Engineer: This site mixes greasy side chains with charged ones and exposed backbone, so a binder must cover the first without stranding the rest away from water. The target is a nuclear transport factor 2 family protein from Paenibacillus, and the binder is a nanobody, numbered sequentially along its chain.

Target: MVDVQLFLRRYNEVWNEPDAERRRRRIAELWTEEGAHYMETNAFVGHVAIEDRIRSTYERYVGTGEYIFEIDSSFNYHHDAVRLRWFMVPQSGGNVVAAGTVFILLDQYGRIQTDYQFSDAI

Starting nanobody: QVQLVESGGGLVQAGGSLRLSCAASGYTSSIYAMGWFRQAPGKEREGVAAMDLGLGILLYADSVKGRFTISRDKGKNTVYLQMDSLKPEDTATYYCAANTNSKRAYKWDHWGQGTQVTVSS

Modelled complex:
């Protein structure tokens, strides 16, 4: 039985994780070995590609001390699919700077086979 | 060095459409975002739309949401701005810009020469 709230917490944490070793371990726990992370403009398949994307995103937005990623408290889950919304907010406080929706397809063990990110208007 | 070349500007009546193109060349592997900015006479340059490759998202100014669409050519470094339902207040010089700094999001460090868009009433 998939603990969706624990999954969502771990998914959110990996994008804000400063430690490279912990980040890599979390990615291997979250995505299947051939797991795919899709955006409208790019695709990342496998742990190495996904790690590179998450590391560069962390370094560019969070590691600078400027922003942090948060997941909306509401989400949808059924038939091994999760729909969630995320926001990028200034660490100093203030309005949301960027937002997106992620549609996630899980395997029978609760790991991500495929996730699709969509851009949101804010 | 990254070089940006805009094209597609022109004169159009209100309600019409234009499509701007921005071709990037040179050291394009260093591009983390591409965006469109505009500047009307006597006004400050303002952001219009951006493709943030780092986040994998699209950003739009409130004044253009629902009317303008940023996109890019797959496999090439050309970004487009489709401008629909144009209004006289969209009249401006439109600039393509790129962010090539991996650790300074939204710092636009390369700029094209600009292309004029004039929307007549």
């Amino acid at each position: 039985m998939v603990d969706v709230q624990l999954f969502l917490r771990r998914y959110n944490e990996v994008w804000n994780e400063p430690d490279a070793e912990r980040r890599r371990r979390r990615i291997a726990e979250l995505w299947t070995e051939e797991g795919a992370h899709y955006m409208e403009t790019n695709a990342f398949v496998g742990h190495v590609a996904i790690e590179d994307r998450i590391r560069s995103t962390y370094e560019r937005y969070v590691g600078t001390g400027e922003y942090i990623f948060e997941i909306d408290s509401s989400f949808n889950y059924h038939h091994d699919a999760v729909r969630l919304r995320w926001f990028m907010v200034p660490q100093s406080g203030g309005n949301v700077v960027a937002a997106g929706t992620v549609f996630i397809l899980l395997d029978q063990y609760g790991r991500i086979q495929t996730d699709y990110q969509f851009s949101d208007a804010i | 060095q990254v070089q940006l070349v805009e094209s597609g500007g022109g004169l159009v009546q209100a309600g019409g459409s234009l499509r701007l193109s921005c071709a990037a060349s040179g050291y394009t592997s260093s591009i983390y975002a591409m965006g469109w900015f505009r500047q009307a006479p006597g006004k400050e340059r303002e952001g219009v739309a951006a493709m943030d490759l780092g986040l994998g998202i699209l950003l739009y100014a409130d004044s253009v949401k629902g009317r303008f669409t940023i996109s890019r050519d797959k496999g090439k470094n050309t970004v487009y701005l489709q401008m629909d339902s144009l209004k006289p207040e969209d009249t401006a010089t439109y600039y393509c810009a790129a962010n090539t700094n991996s650790k300074r999001a939204y710092k636009w460090d390369h700029w094209g020469q600009g292309t004029q868009v004039t929307v007549s009433s």

What are we working with?

Analyst: All structures and binding outcomes here are computed from modelled interfaces, not measured. Initially, the nanobody's CDR2 meets target Tyr61, Phe69, Trp86 and Met88, while CDR1 and CDR3 gather around target Arg60.

Engineer: The first round is L55S, in CDR2. What happens?

Analyst: Predicted binding is much weaker. Leu55 packs against target Tyr61, Phe69 and Met88, and its backbone hydrogen-bonds to target Gln117. With serine, no reliable pose emerges, suggesting that the starting design depends on that hydrophobic contact.

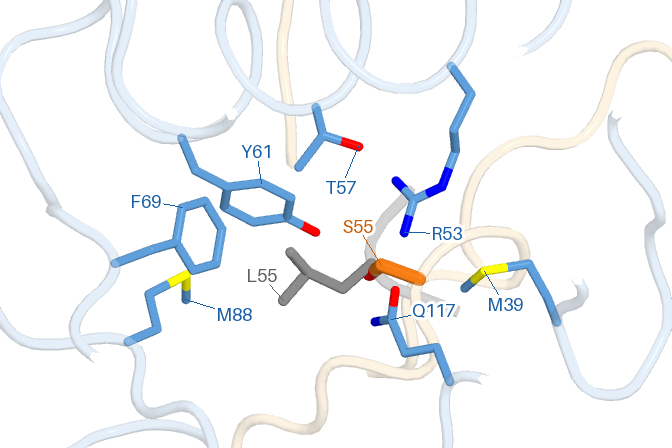
L55S near target Tyr61, Phe69 and Met88, with the old side chain gray, the new one orange and target residues blue. In every panel, a dashed line is a polar contact in that particular model; a bond that most other predictions lack is treated as absent in the text.

Engineer: What about Y32E in CDR1 with L59I in CDR2?

Analyst: The pair makes predicted binding far weaker. Tyr32 originally rests on target Arg60, and Leu59 grazes target Val97 and Ala98. The variant cannot be placed confidently, so neither mutation can be singled out.

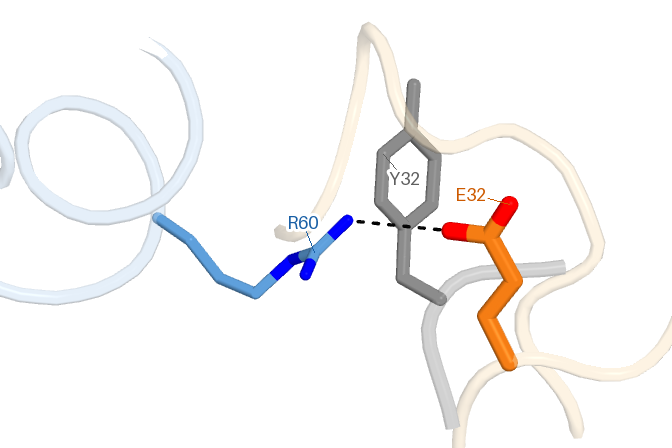
Y32E beside target Arg60.

Engineer: And G56E, in CDR2?

Analyst: Predicted binding is stronger, and this becomes the baseline. Glycine only brushes target Met39 and Gln117. Glutamate packs on target Met39 and Thr41, hydrogen-bonding to the backbone of Glu40 and Thr41 and the side chains of Thr41 and Asn42. Its carboxylate seems to suit this loop's donors, outweighing some lost CDR2 contacts nearby.

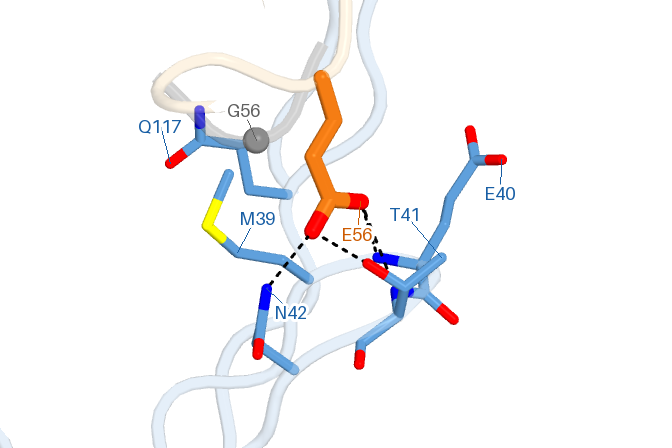
G56E with target Met39, Glu40, Thr41 and Asn42.

Engineer: Suppose we add A33D in CDR1, together with L55S.

Analyst: That gives stronger predicted binding, and both mutations join the baseline. Where alanine hardly reaches target Arg60, Asp33 forms a salt bridge, and the binder's Asp52 gains one too. Ser55 gives up leucine's packing but has a backbone hydrogen bond to target Gln117, while the binder's Ile57 sits against target Tyr61, Phe69 and Met88. Serine's effect apparently depends on its surroundings, though this round cannot apportion credit.

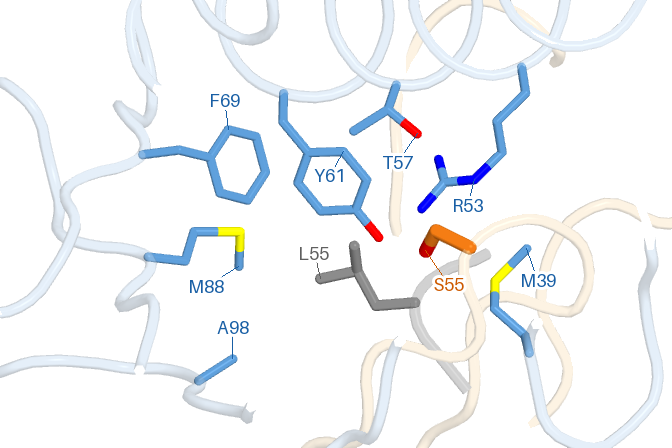
L55S amid target Met39, Tyr61, Phe69 and Met88.

Engineer: How do K103G and Y106F fare in CDR3?

Analyst: Predicted binding is about the same, so the baseline stands. Lysine and glycine both merely skim target Glu59 and Arg60. Phe106 keeps tyrosine's packing on target Tyr61 without the hydrogen bond, suggesting that the hydroxyl is dispensable here.

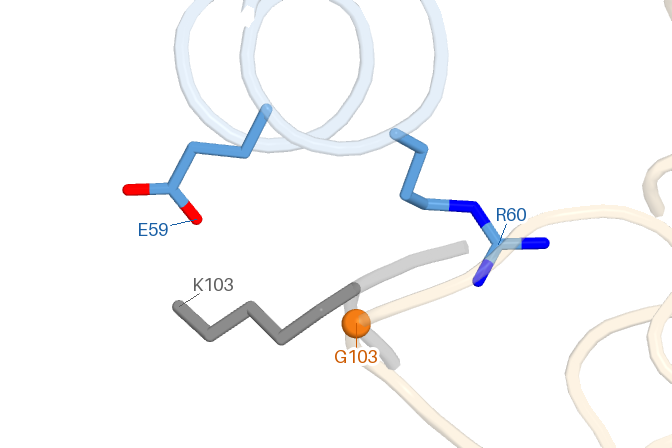
K103G near target Glu59 and Arg60.

Engineer: Next, D52T in CDR2 with R104H in CDR3?

Analyst: Much weaker binding is predicted. Thr52 still packs on and hydrogen-bonds to target Tyr61, but loses the salt bridge to target Arg60. His104 keeps arginine's contact with target Thr64 and adds a backbone hydrogen bond to Arg60. The missing salt bridge is a plausible cause, though not isolated.

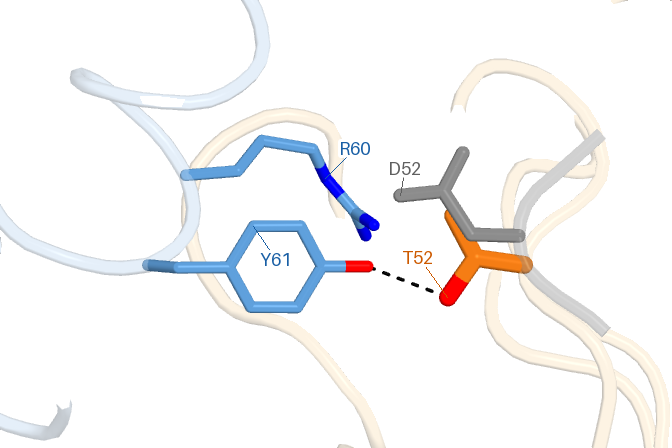
D52T with target Arg60 and Tyr61.

Engineer: What do G54F and E56D do to CDR2?

Analyst: They leave predicted binding far weaker. Phe54 loses glycine's backbone hydrogen bond to target Asn42 and gains little contact. Asp56 still bonds to target Glu40 and Thr41, but loses Asn42 and glutamate's packing. Aspartate may be too short, phenylalanine too bulky, or both.

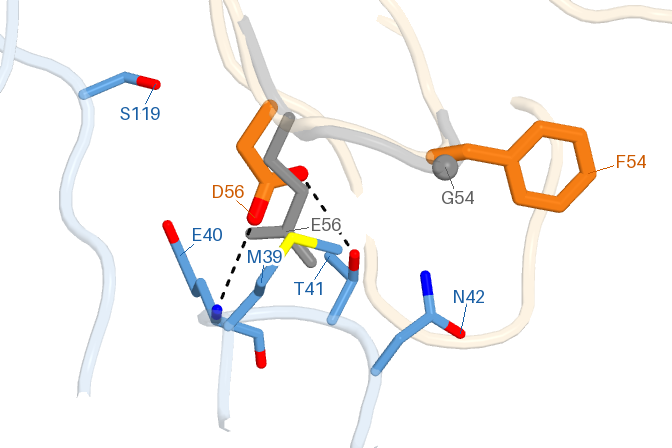
E56D and G54F by target Met39, Glu40, Thr41 and Asn42.

Engineer: And N99D with R104M, both in CDR3?

Analyst: Predicted binding is essentially unchanged, and neither is kept. Asp99 turns a glancing contact with target Arg60 into a salt bridge, and methionine packs on target Thr64 as arginine does. Perhaps Arg60, already paired with the binder's Asp33 and Asp52, gains little from more acid.

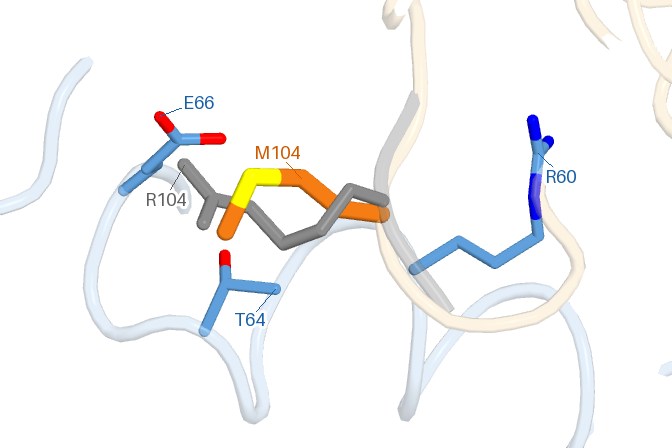
R104M near target Arg60, Thr64 and Glu66.

Engineer: What comes of G54K with E56G?

Analyst: Predicted binding is far weaker than the baseline's. Lys54 preserves the backbone hydrogen bond to target Asn42, but Gly56 loses the whole side-chain network, keeping only a backbone bond to target Ser119. The binder's Leu53 and Ser55 also lose backbone bonds, so glutamate may steady its neighbors.

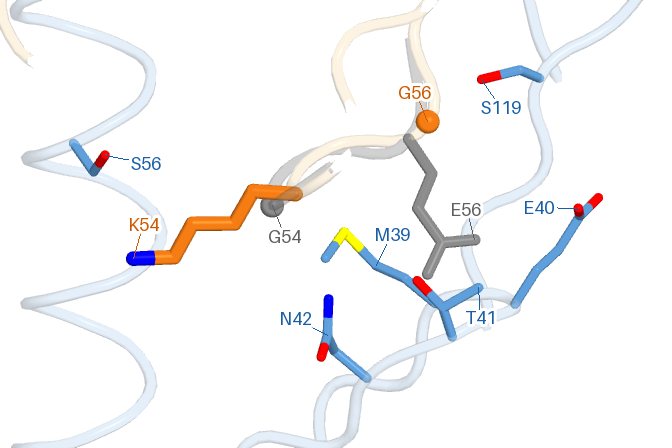
E56G and G54K near target Glu40, Thr41, Asn42 and Ser119.

Engineer: How about S55T alone?

Analyst: Weaker predicted binding follows. Threonine keeps serine's backbone hydrogen bond to target Gln117 and adds packing on target Arg53 and Thr57. Those contacts don't explain the decline; branching close to the backbone might strain this loop.

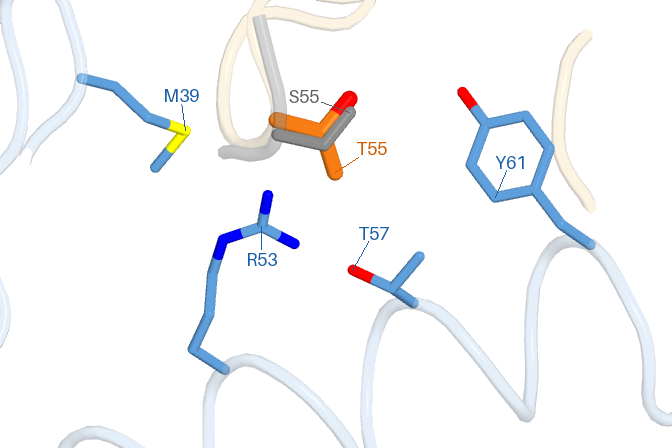
S55T among target Met39, Arg53, Thr57 and Tyr61.

Engineer: Then E56L with Y106F?

Analyst: For this pair, predicted binding is weaker. Leu56 packs on target Glu40, but its side chain cannot make glutamate's hydrogen bonds, and binder residues 53 to 55 lose backbone bonds. Phe106 again drops its bond to target Tyr61. Since that was tolerated earlier, leucine is the likelier cause.

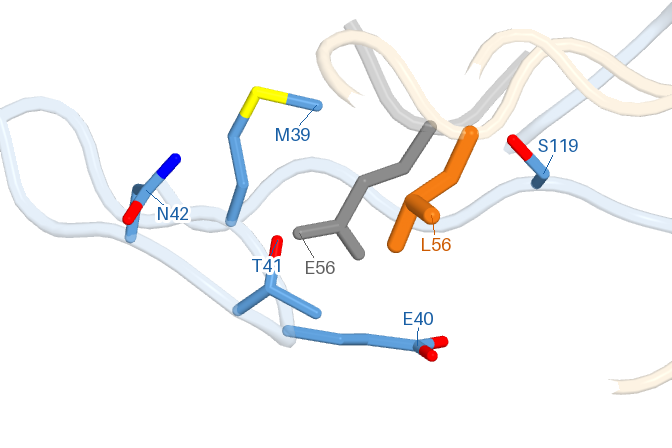
E56L against target Met39, Glu40, Thr41 and Asn42.

Engineer: What does K103W do?

Analyst: It makes predicted binding much weaker. Tryptophan, like lysine, scarcely contacts target Glu59 and Arg60, and the binder's Asn101 loses its backbone hydrogen bond to Arg60. The large ring may disturb CDR3 while offering nothing in return.

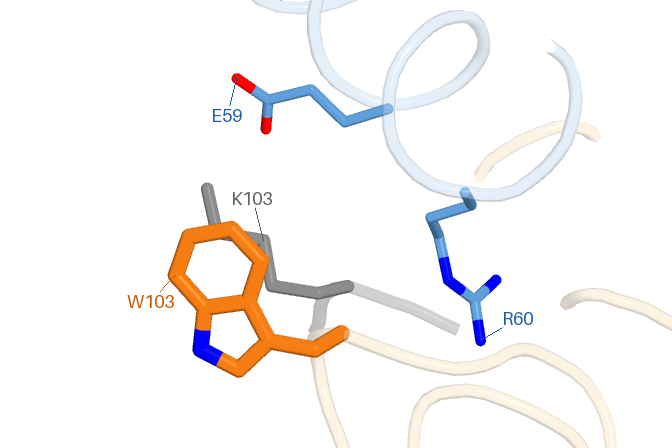
K103W beside target Glu59 and Arg60.

Engineer: And I57V in CDR2 with K103L?

Analyst: The prediction is for far weaker binding. Valine keeps isoleucine's contact with target Tyr61 but no longer reaches Phe69 or Met88. Leu103 makes no lasting target contact, and Asn101's bond to target Arg60 disappears again. Poorer hydrophobic filling and a disturbed CDR3 could both contribute.

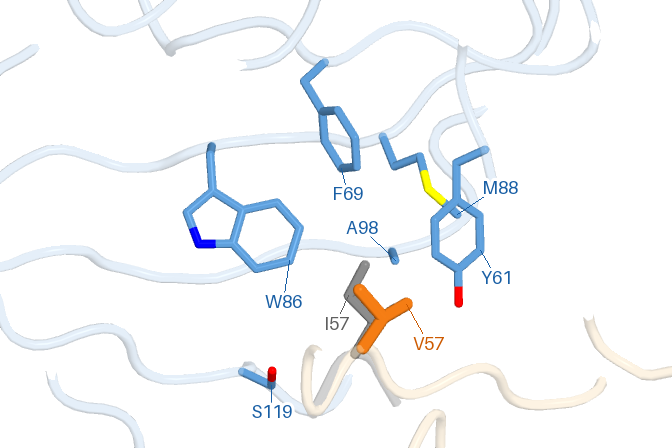
I57V with target Tyr61, Phe69, Trp86 and Met88.

Engineer: What if E56G comes with N99S?

Analyst: Predicted binding comes out weaker. Gly56 again abandons the target loop from Met39 to Asn42, and Ser99 loses asparagine's faint contact with target Arg60. Every variant replacing Glu56 has declined, which points to its importance, although each carries another mutation.

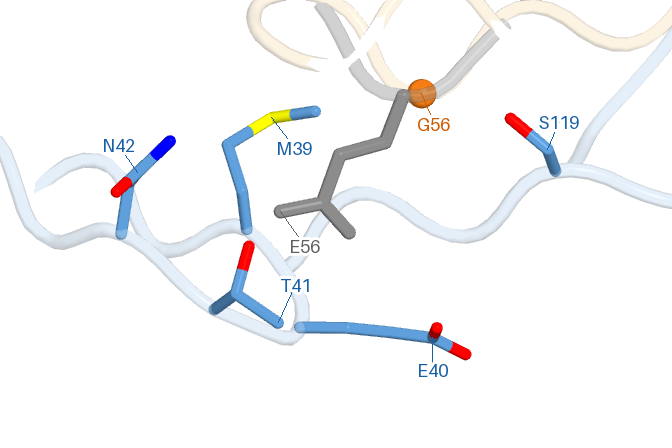
E56G near target Met39, Glu40, Thr41 and Asn42.

Engineer: How does Y32D with Y106R do?

Analyst: Together they yield much weaker predicted binding. Asp32 loses tyrosine's packing on target Arg60 and forms no salt bridge. Arg106 retains the contacts with target Tyr61 but brings positive charge near Arg60, and Asn101's backbone bond goes. Repulsion may be part of the cost.

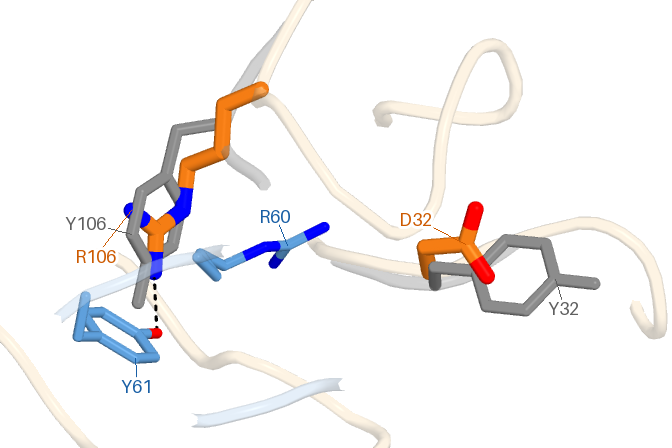
Y106R and Y32D by target Arg60 and Tyr61, with the old binder laid onto the new pose.

Engineer: And Y32N by itself?

Analyst: Predicted binding holds about level, and the baseline stays. Asparagine makes only a marginal contact with target Arg60, so tyrosine's packing seems expendable here. The declines with acids at position 32 may therefore reflect their charge or the accompanying mutations.

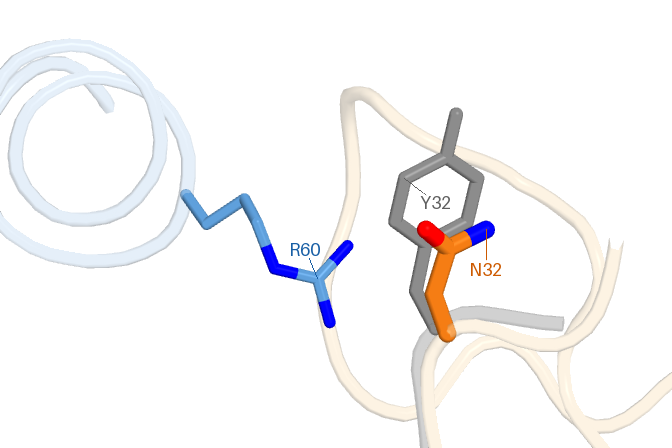
Y32N next to target Arg60.

Engineer: What about N99T and K107T, in CDR3?

Analyst: Predicted binding is stronger, and both enter the baseline. Thr99, like asparagine, just grazes target Arg60, and position 107 has no persistent target contact either way. The binder's Ala105 gains packing and a backbone hydrogen bond with Arg60, but that also occurs in rounds without improvement, so the contacts leave this gain unexplained.

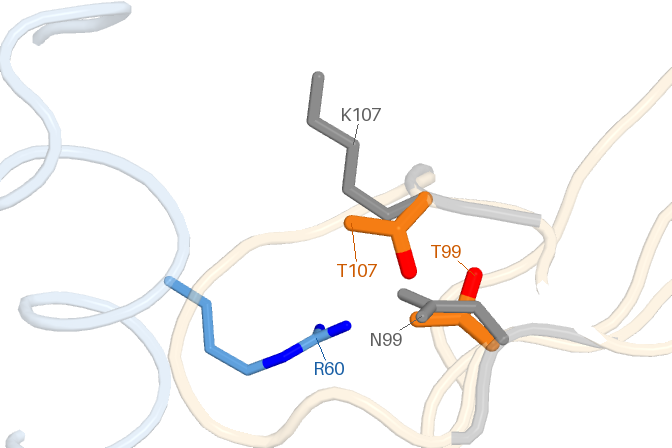
N99T and K107T, shown with target Arg60.

Engineer: And D33N with D52V?

Analyst: Predicted binding is far weaker, so neither is adopted. Both aspartates form salt bridges with target Arg60, and Asp52 also contacts target Tyr61. Their neutral replacements give no dependable pose, consistent with that charge pairing anchoring the complex.

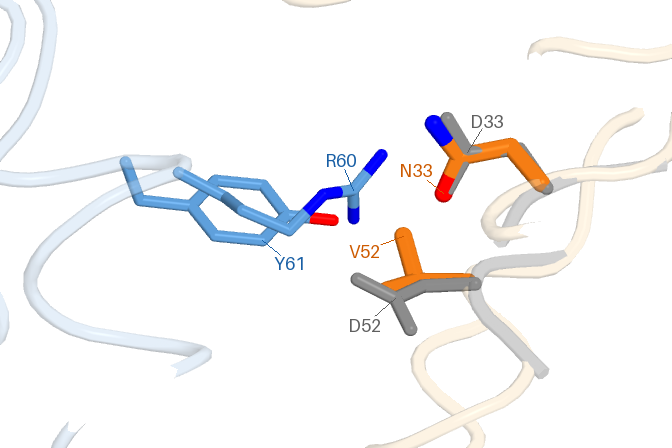
D52V and D33N by target Arg60 and Tyr61, with the variant laid onto the earlier design's pose.

Engineer: Which design comes out best overall?

Analyst: The one carrying A33D, L55S, G56E, N99T and K107T. Its predicted binding is much stronger than the starting nanobody's, and its interface is modelled with confidence.

Final nanobody: QVQLVESGGGLVQAGGSLRLSCAASGYTSSIYDMGWFRQAPGKEREGVAAMDLGSEILLYADSVKGRFTISRDKGKNTVYLQMDSLKPEDTATYYCAATTNSKRAYTWDHWGQGTQVTVSS

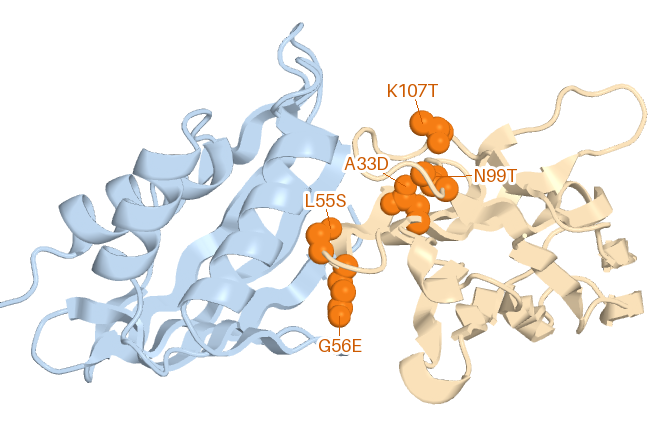
The whole final complex, with the target pale blue, the binder pale orange and side chains that differ from the start as orange spheres.

Engineer: So what does this target want from a binder?

Analyst: The predictions favor aspartates at binder positions 33 and 52 to pair with target Arg60, and glutamate at 56 to hydrogen-bond with the target's Glu40 to Asn42 loop. They favor isoleucine at 57 to cover target Tyr61, Phe69, Trp86 and Met88, and an aromatic ring at 106 against Tyr61. In that setting, glycine suits 54, serine suits 55 better than threonine, and threonines at 99 and 107 help as a pair.

They disfavor large hydrophobic side chains at 103 and, on evidence from paired mutations, acids at 32, arginine at 106, a shorter residue at 57, and any tested replacement of Asp33, Asp52 or Glu56. Serine at 55 is favored only alongside Asp33 and Glu56, so avoid transferring it alone.